Side-chain edits in a nanobody directed at a TipAS antibiotic-recognition domain

The target was the TipAS antibiotic-recognition domain-containing protein from unclassified Candidatus Epulonipiscium.

Target sequence: MSGYKAFNKMKSKILKQNEETFGSELRQKYGNDIVDNSNKKFEAMNENEYERMENLLQDINNSLKEGFMAKDPAGSSAQKACELHKDLLVMTWPENTYSKQSQLALVEGFLQDERFIAYYDKIAEGCTKFFVEAMRVYCK

Starting nanobody, numbered sequentially along the chain: DVQLVESGGGLVQPGGSLRLSCAASESISPNKLMAWYRQGPGEQRELVAVIVPRDITVYADSVKGRFTISRDNAKNMVYLLMSNLRPEDTAVYYCNRRFSGPWGQGTQVTVSS

Predicted starting complex, target first:
Amino acid sequence: MSGYKAFNKMKSKILKQNEETFGSELRQKYGNDIVDNSNKKFEAMNENEYERMENLLQDINNSLKEGFMAKDPAGSSAQKACELHKDLLVMTWPENTYSKQSQLALVEGFLQDERFIAYYDKIAEGCTKFFVEAMRVYCK
Amino acid sequence: DVQLVESGGGLVQPGGSLRLSCAASESISPNKLMAWYRQGPGEQRELVAVIVPRDITVYADSVKGRFTISRDNAKNMVYLLMSNLRPEDTAVYYCNRRFSGPWGQGTQVTVSS
């Protein structure tokens, strides 16, 4: 199977799992148009864009770990993680939907969701709460 | 980037099984995809299996139902469990984090009676 065909199958499976896991909840919260347009944006990603998204996810987590170890949510590492997270949202969200207010609301919501707590606390225990603290600074 | 080393190949009878391993030189982000490729004699390299976060997997039609890709992030390992092997599975197998090179040395799998 060619790498291009495998890449497209992979994106389709990711999208299907995201719809099954989050779709109903996200559509109720943000509306069908936002979810549909975000999905279309993901489907349209080429291999280079997908790789940039993977690298961005890694860079967010690395900067967040550095900020957490420094115990400084206002410090340069923690604030870089927030800026990188903005870049991720701008890359993946529909055009003209990003705002600091919406970013903060999203990140604050992580404390209510065991799936996101598990994700960020795997970096370091307490890292989800730290990210929220850093984001409150970033979005002031 | 991270150096990847393939191992676990060998000579096996048709219908046999092998587990290939891909060892990373340093921690691999759980957000990165990992893939197995193979190249048979005189053939172009082809994708065999992909794994991404949350255990989403993709397989080539020729190996679906027979091969299983898995990962162990704690050990920085990716595996390919190959079952019910056939002569056409004979190839050098490579692991990679990309849809293109660079490629390691790979591990030879030979399925022959």

All structures and binding effects described here were predicted by computation, and none were measured.

The first mutant, V52A in CDR2, decreased predicted affinity relative to the starting design, its parent. Val52 had rested against Met10 and Ile14 on a target helix, whereas alanine only grazed Met10. A lone methyl group was probably too small to cover this hydrophobic patch.

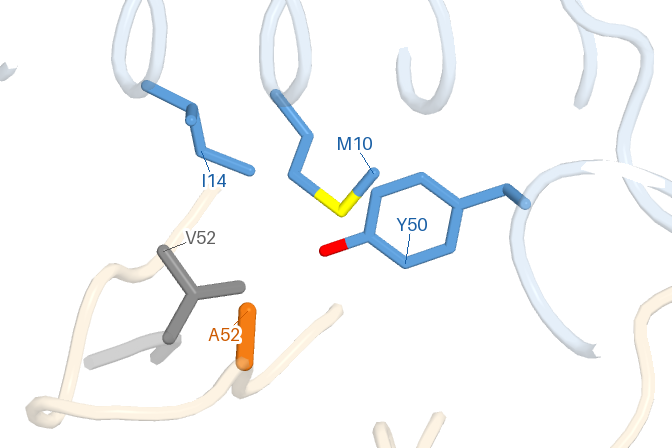
Close-up of V52A, with the old side chain in gray, the new one in orange and target Met10, Ile14 and Tyr50 in blue. The close-ups each come from a single predicted structure, whose polar contacts are dashed; only those that persist from model to model count as bonds in the text.

V58T, also in CDR2, was predicted to destabilize the complex. Valine had touched target Lys9 and Met10, but threonine kept only Lys9, and the binder's Arg54 and Ala60 also lost their contacts. The two side chains are similar in shape, which suggests that a hydroxyl suited the methionine less well than a methyl.

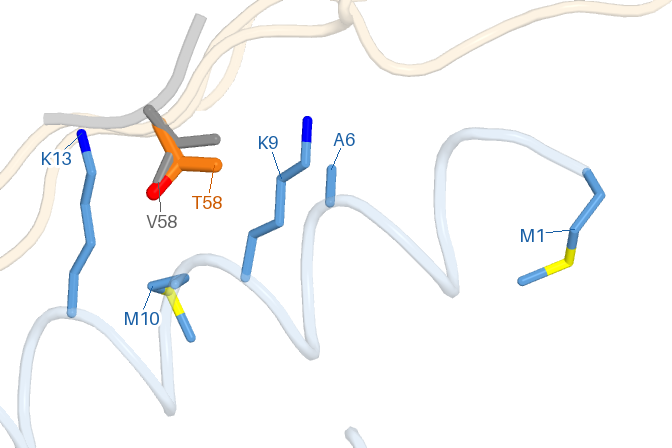
V58T with target Met1, Ala6, Lys9, Met10 and Lys13.

With R54I, predicted affinity decreased. The CDR2 arginine had lain against target Gln17, while isoleucine made only a glancing contact with target Tyr119, and the binder's Ala60 parted from target Met1. The short, branched side chain may have lacked the reach to engage either helix well.

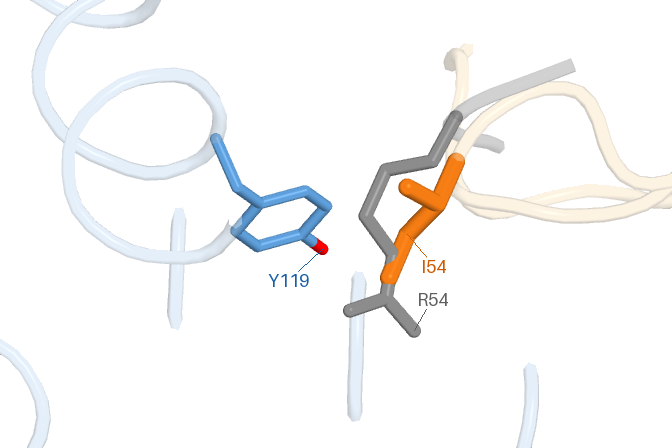
R54I near target Tyr119, with the old binder superimposed on the new pose.

The CDR2 edit Y59D lowered predicted affinity. Tyr59 had only brushed target Met1, and the mutant could not be placed reliably on the target. So small a contact does not explain the result, although the ring may have supported the nanobody's own structure.

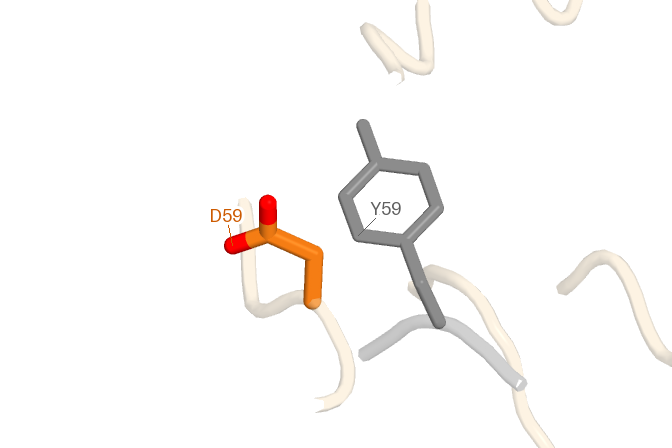
Y59D, with no target residue close enough to be drawn.

The double mutant S29L/F99Y was predicted to destabilize the complex. In CDR1, leucine stayed against target Gln58 but could not make the serine's hydrogen bond. In CDR3, tyrosine retained the phenylalanine's contacts with target Phe7 and Glu47 but lost Met10. The binder's Arg54 also left target Gln17. Either edit could have been responsible.

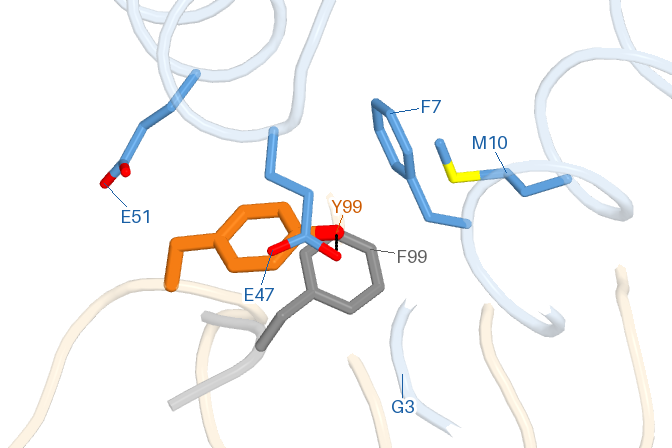
F99Y with target Gly3, Phe7, Met10, Glu47 and Glu51.

Predicted affinity decreased with V52E. Glutamate gave up target Met10 and scarcely reached Ile14. The binder's Val50 and Val58 gained contacts with target Met10 and Lys13, respectively, while Arg54 lost target Gln17. A carboxylate is costly to bury, and it was probably a poor substitute for valine beside these nonpolar side chains.

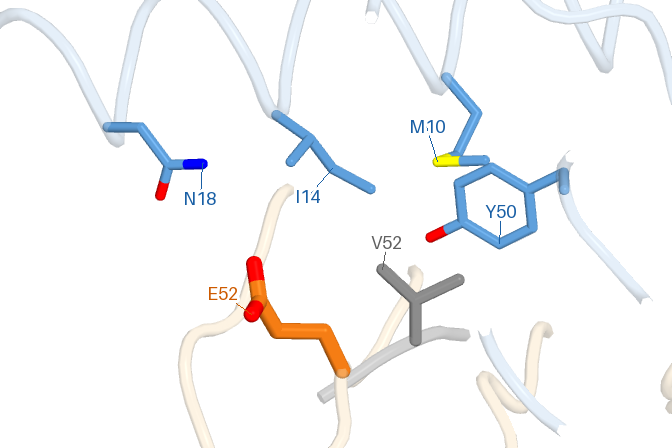
V52E with target Met10, Ile14, Asn18 and Tyr50.

S29M/P53F increased predicted affinity, and this mutant became the parent. Pro53 in CDR2 had made no lasting contact, but phenylalanine nestled among target Phe42, Tyr50, Met53 and Leu57. Met29 lost the serine's hydrogen bond and only skimmed target Gln58. The pose shifted, with the binder's Val58 gaining target Lys13 and Phe99 gaining Ala6, while Arg54 lost target Gln17, and Ile56 and Thr57 lost Lys13. Burial of the new ring in a hydrophobic cluster was the likeliest source of the gain, though the two edits were not separated.

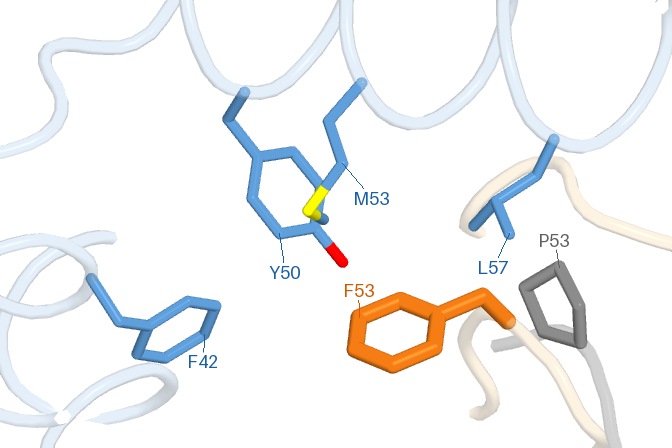
P53F with target Phe42, Tyr50, Met53 and Leu57, the old binder superimposed on the new pose.

L33I/I56L caused a large decrease in predicted affinity. Ile33 in CDR1 kept the leucine's contact with target Met10 and its backbone hydrogen bond to target Glu54, and added target Tyr50. Leu56 in CDR2 settled against target Lys13 and Ile14, where isoleucine had only grazed Ile14 and Gln17. The pose moved, however, and despite new contacts from the binder's Thr57 and Arg98, Phe53 lost target Tyr50 and Met53. Partly unseating that ring may have outweighed the gains.

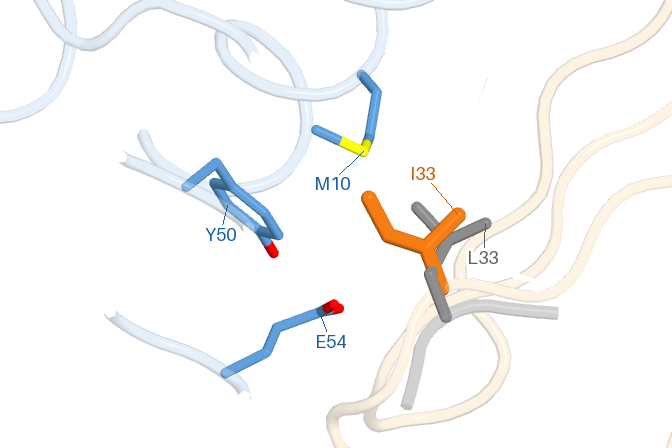
L33I with target Met10, Tyr50 and Glu54.

P30Q/L33I, both in CDR1, was predicted to destabilize the complex. Gln30 formed a backbone hydrogen bond to target Gln58, which proline had simply touched. Ile33 preserved the leucine's interactions and added packing against target Glu54, and the binder's Val58 reached target Ile14. These contacts do not account for the decrease. Both mutants containing Ile33 fared worse, but neither tested it alone.

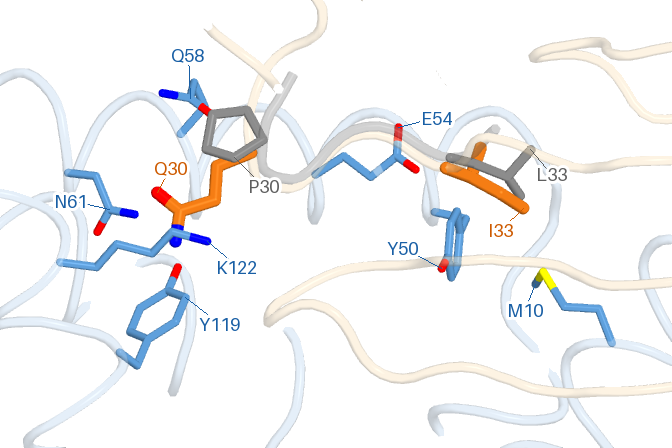
P30Q/L33I with target Met10, Tyr50, Glu54, Gln58 and Tyr119 among the residues drawn.

For M29L/F53P, predicted affinity fell. Leu29 skimmed target Gln58 much as methionine had, whereas restoring proline removed the contacts with target Phe42, Tyr50, Met53 and Leu57. Because little changed at position 29, the result supported the inference that Phe53 was an anchor.

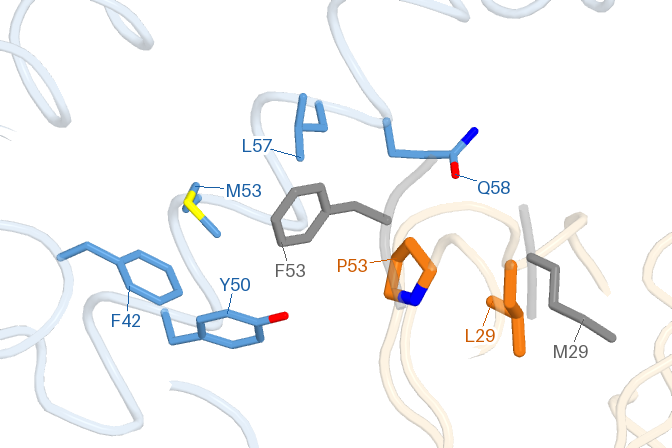
M29L/F53P with target Phe42, Tyr50, Met53, Leu57 and Gln58.

K32S/R54L also decreased predicted affinity. Lys32 in CDR1 had donated a hydrogen bond to target Asn55, but the shorter serine merely brushed target Glu54. Arg54 lay against target Tyr119 in this parent, and leucine kept that contact without adding any. The lost hydrogen bond was a plausible cause, although a cost from leucine could not be excluded.

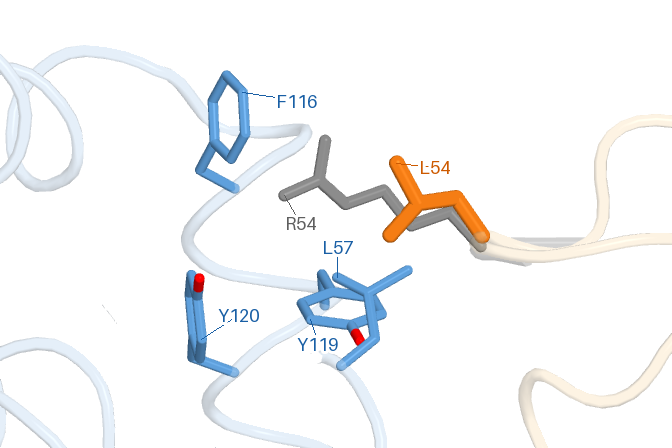
R54L with target Leu57, Phe116, Tyr119 and Tyr120.

V52T was predicted to destabilize the complex. Threonine touched target Met10 in place of the valine's Ile14, and the binder's Phe53 lost target Tyr50. New contacts from the binder's Leu47, Ile56 and Thr57 did not compensate. Taken with the alanine and glutamate mutants, this suggested that position 52 needed both the bulk and the nonpolar character of valine.

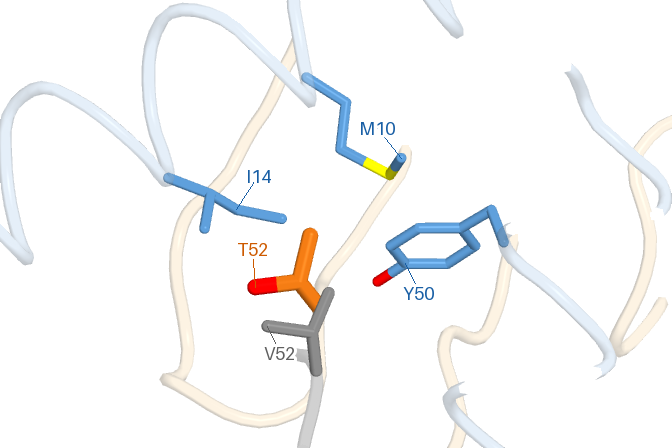
V52T with target Met10, Ile14 and Tyr50.

The single edit R54F was predicted to stabilize the complex and was carried into the next parent. Phenylalanine kept the arginine's contact with target Tyr119 and added Leu57, while the binder's Val58 gained target Ile14. A broad, flat ring could apparently span the two target side chains. Neither isoleucine nor leucine had done so, albeit in different backgrounds, so hydrophobicity alone was probably insufficient.

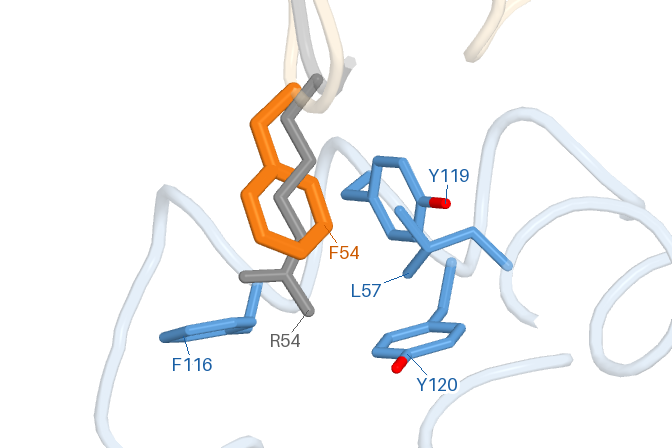
R54F with target Leu57, Phe116, Tyr119 and Tyr120.

M29S/P30I left predicted affinity essentially unchanged, and the parent was retained. Ser29 restored a hydrogen bond to target Gln58, and Ile30 met target Tyr119, whereas proline had only grazed Gln58. The binder's Asn31 gained a hydrogen bond to target Gln58, and Lys32 a salt bridge to target Glu54. Meanwhile Phe53 lost target Phe42, and Phe54 traded target Leu57 for Phe116. Gains and losses seemed to cancel, and Met29 appeared dispensable in this combination.

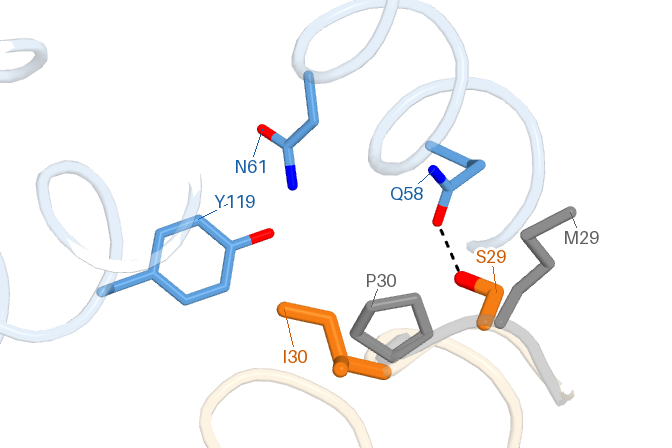
M29S/P30I with target Gln58, Asn61 and Tyr119.

Predicted affinity decreased with F99G. The CDR3 ring had covered target Gly3, Ala6, Phe7 and Met10, while glycine made only faint contact with Met1 and Gly3. The binder's Tyr37 and Leu47 picked up target Met10 and Lys32 paired with target Glu54, but Val50, Phe54 and Asp61 each lost an interaction. The rearrangement apparently could not replace the ring's hydrophobic surface.

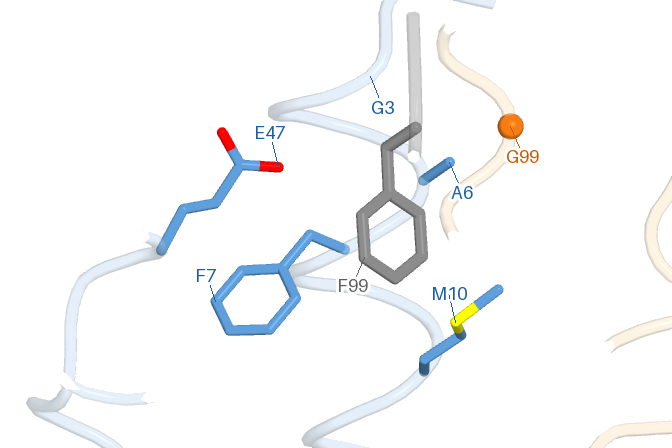
F99G with target Gly3, Ala6, Phe7, Met10 and Glu47.

V50L, in CDR2, was predicted to destabilize the complex. Leucine touched target Met10 just as valine had, but the binder's Val58 lost target Ile14. The longer side chain gained no new partner and may have crowded its neighbors.

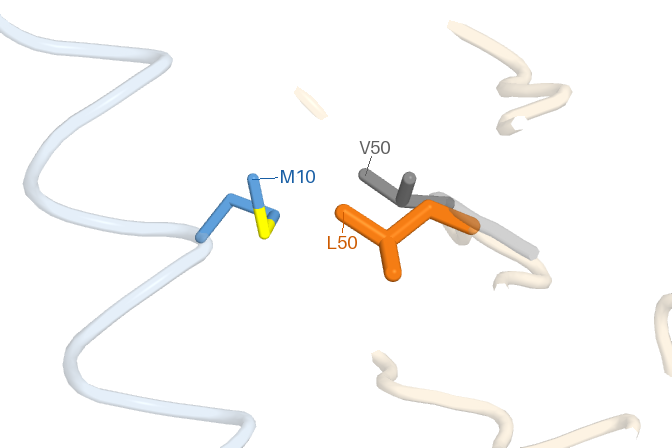
V50L with target Met10.

The best design overall was S29M/P53F/R54F. Its predicted affinity was far higher than that of the starting nanobody, and its interface was modelled with moderate confidence.

Final sequence: DVQLVESGGGLVQPGGSLRLSCAASESIMPNKLMAWYRQGPGEQRELVAVIVFFDITVYADSVKGRFTISRDNAKNMVYLLMSNLRPEDTAVYYCNRRFSGPWGQGTQVTVSS

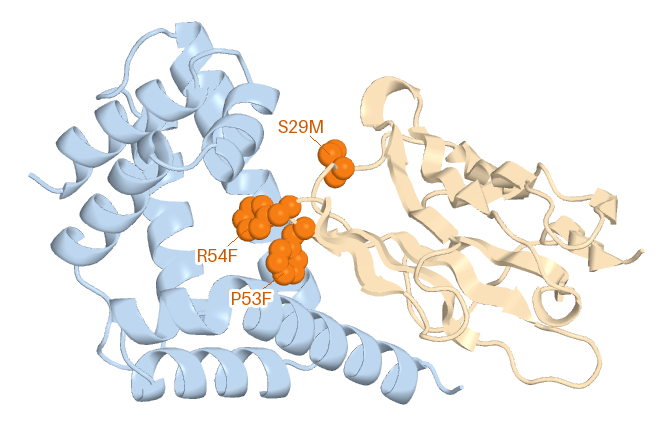
The final complex, with the target in pale blue, the binder in pale orange and the side chains that differ from the start as orange spheres.

For this target, the predictions favored aromatic rings at three binder positions. Phe53 occupied the cluster of target Phe42, Tyr50, Met53 and Leu57, Phe54 spanned target Leu57 and Tyr119, and Phe99 covered the first helix around Phe7 and Met10. Single edits supported the rings at 54 and 99, while the case for 53 rested on double mutants. Along the target's Met10 to Ile14 face, the predictions favored compact nonpolar side chains, namely valine at binder positions 50, 52 and 58, with Leu33 best left in place. Polar interactions completed the modelled interface, including binder Asn31 with target Tyr119, Lys32 with target Asn55, and Asp61 with target Lys13.

The predictions disfavored smaller, polar or charged replacements at binder position 52, threonine at 58, a longer side chain at 50, aspartate at 59 and removal of the ring at 99. They also argued against edits that drew Phe53 away from target Tyr50, even when new contacts appeared elsewhere.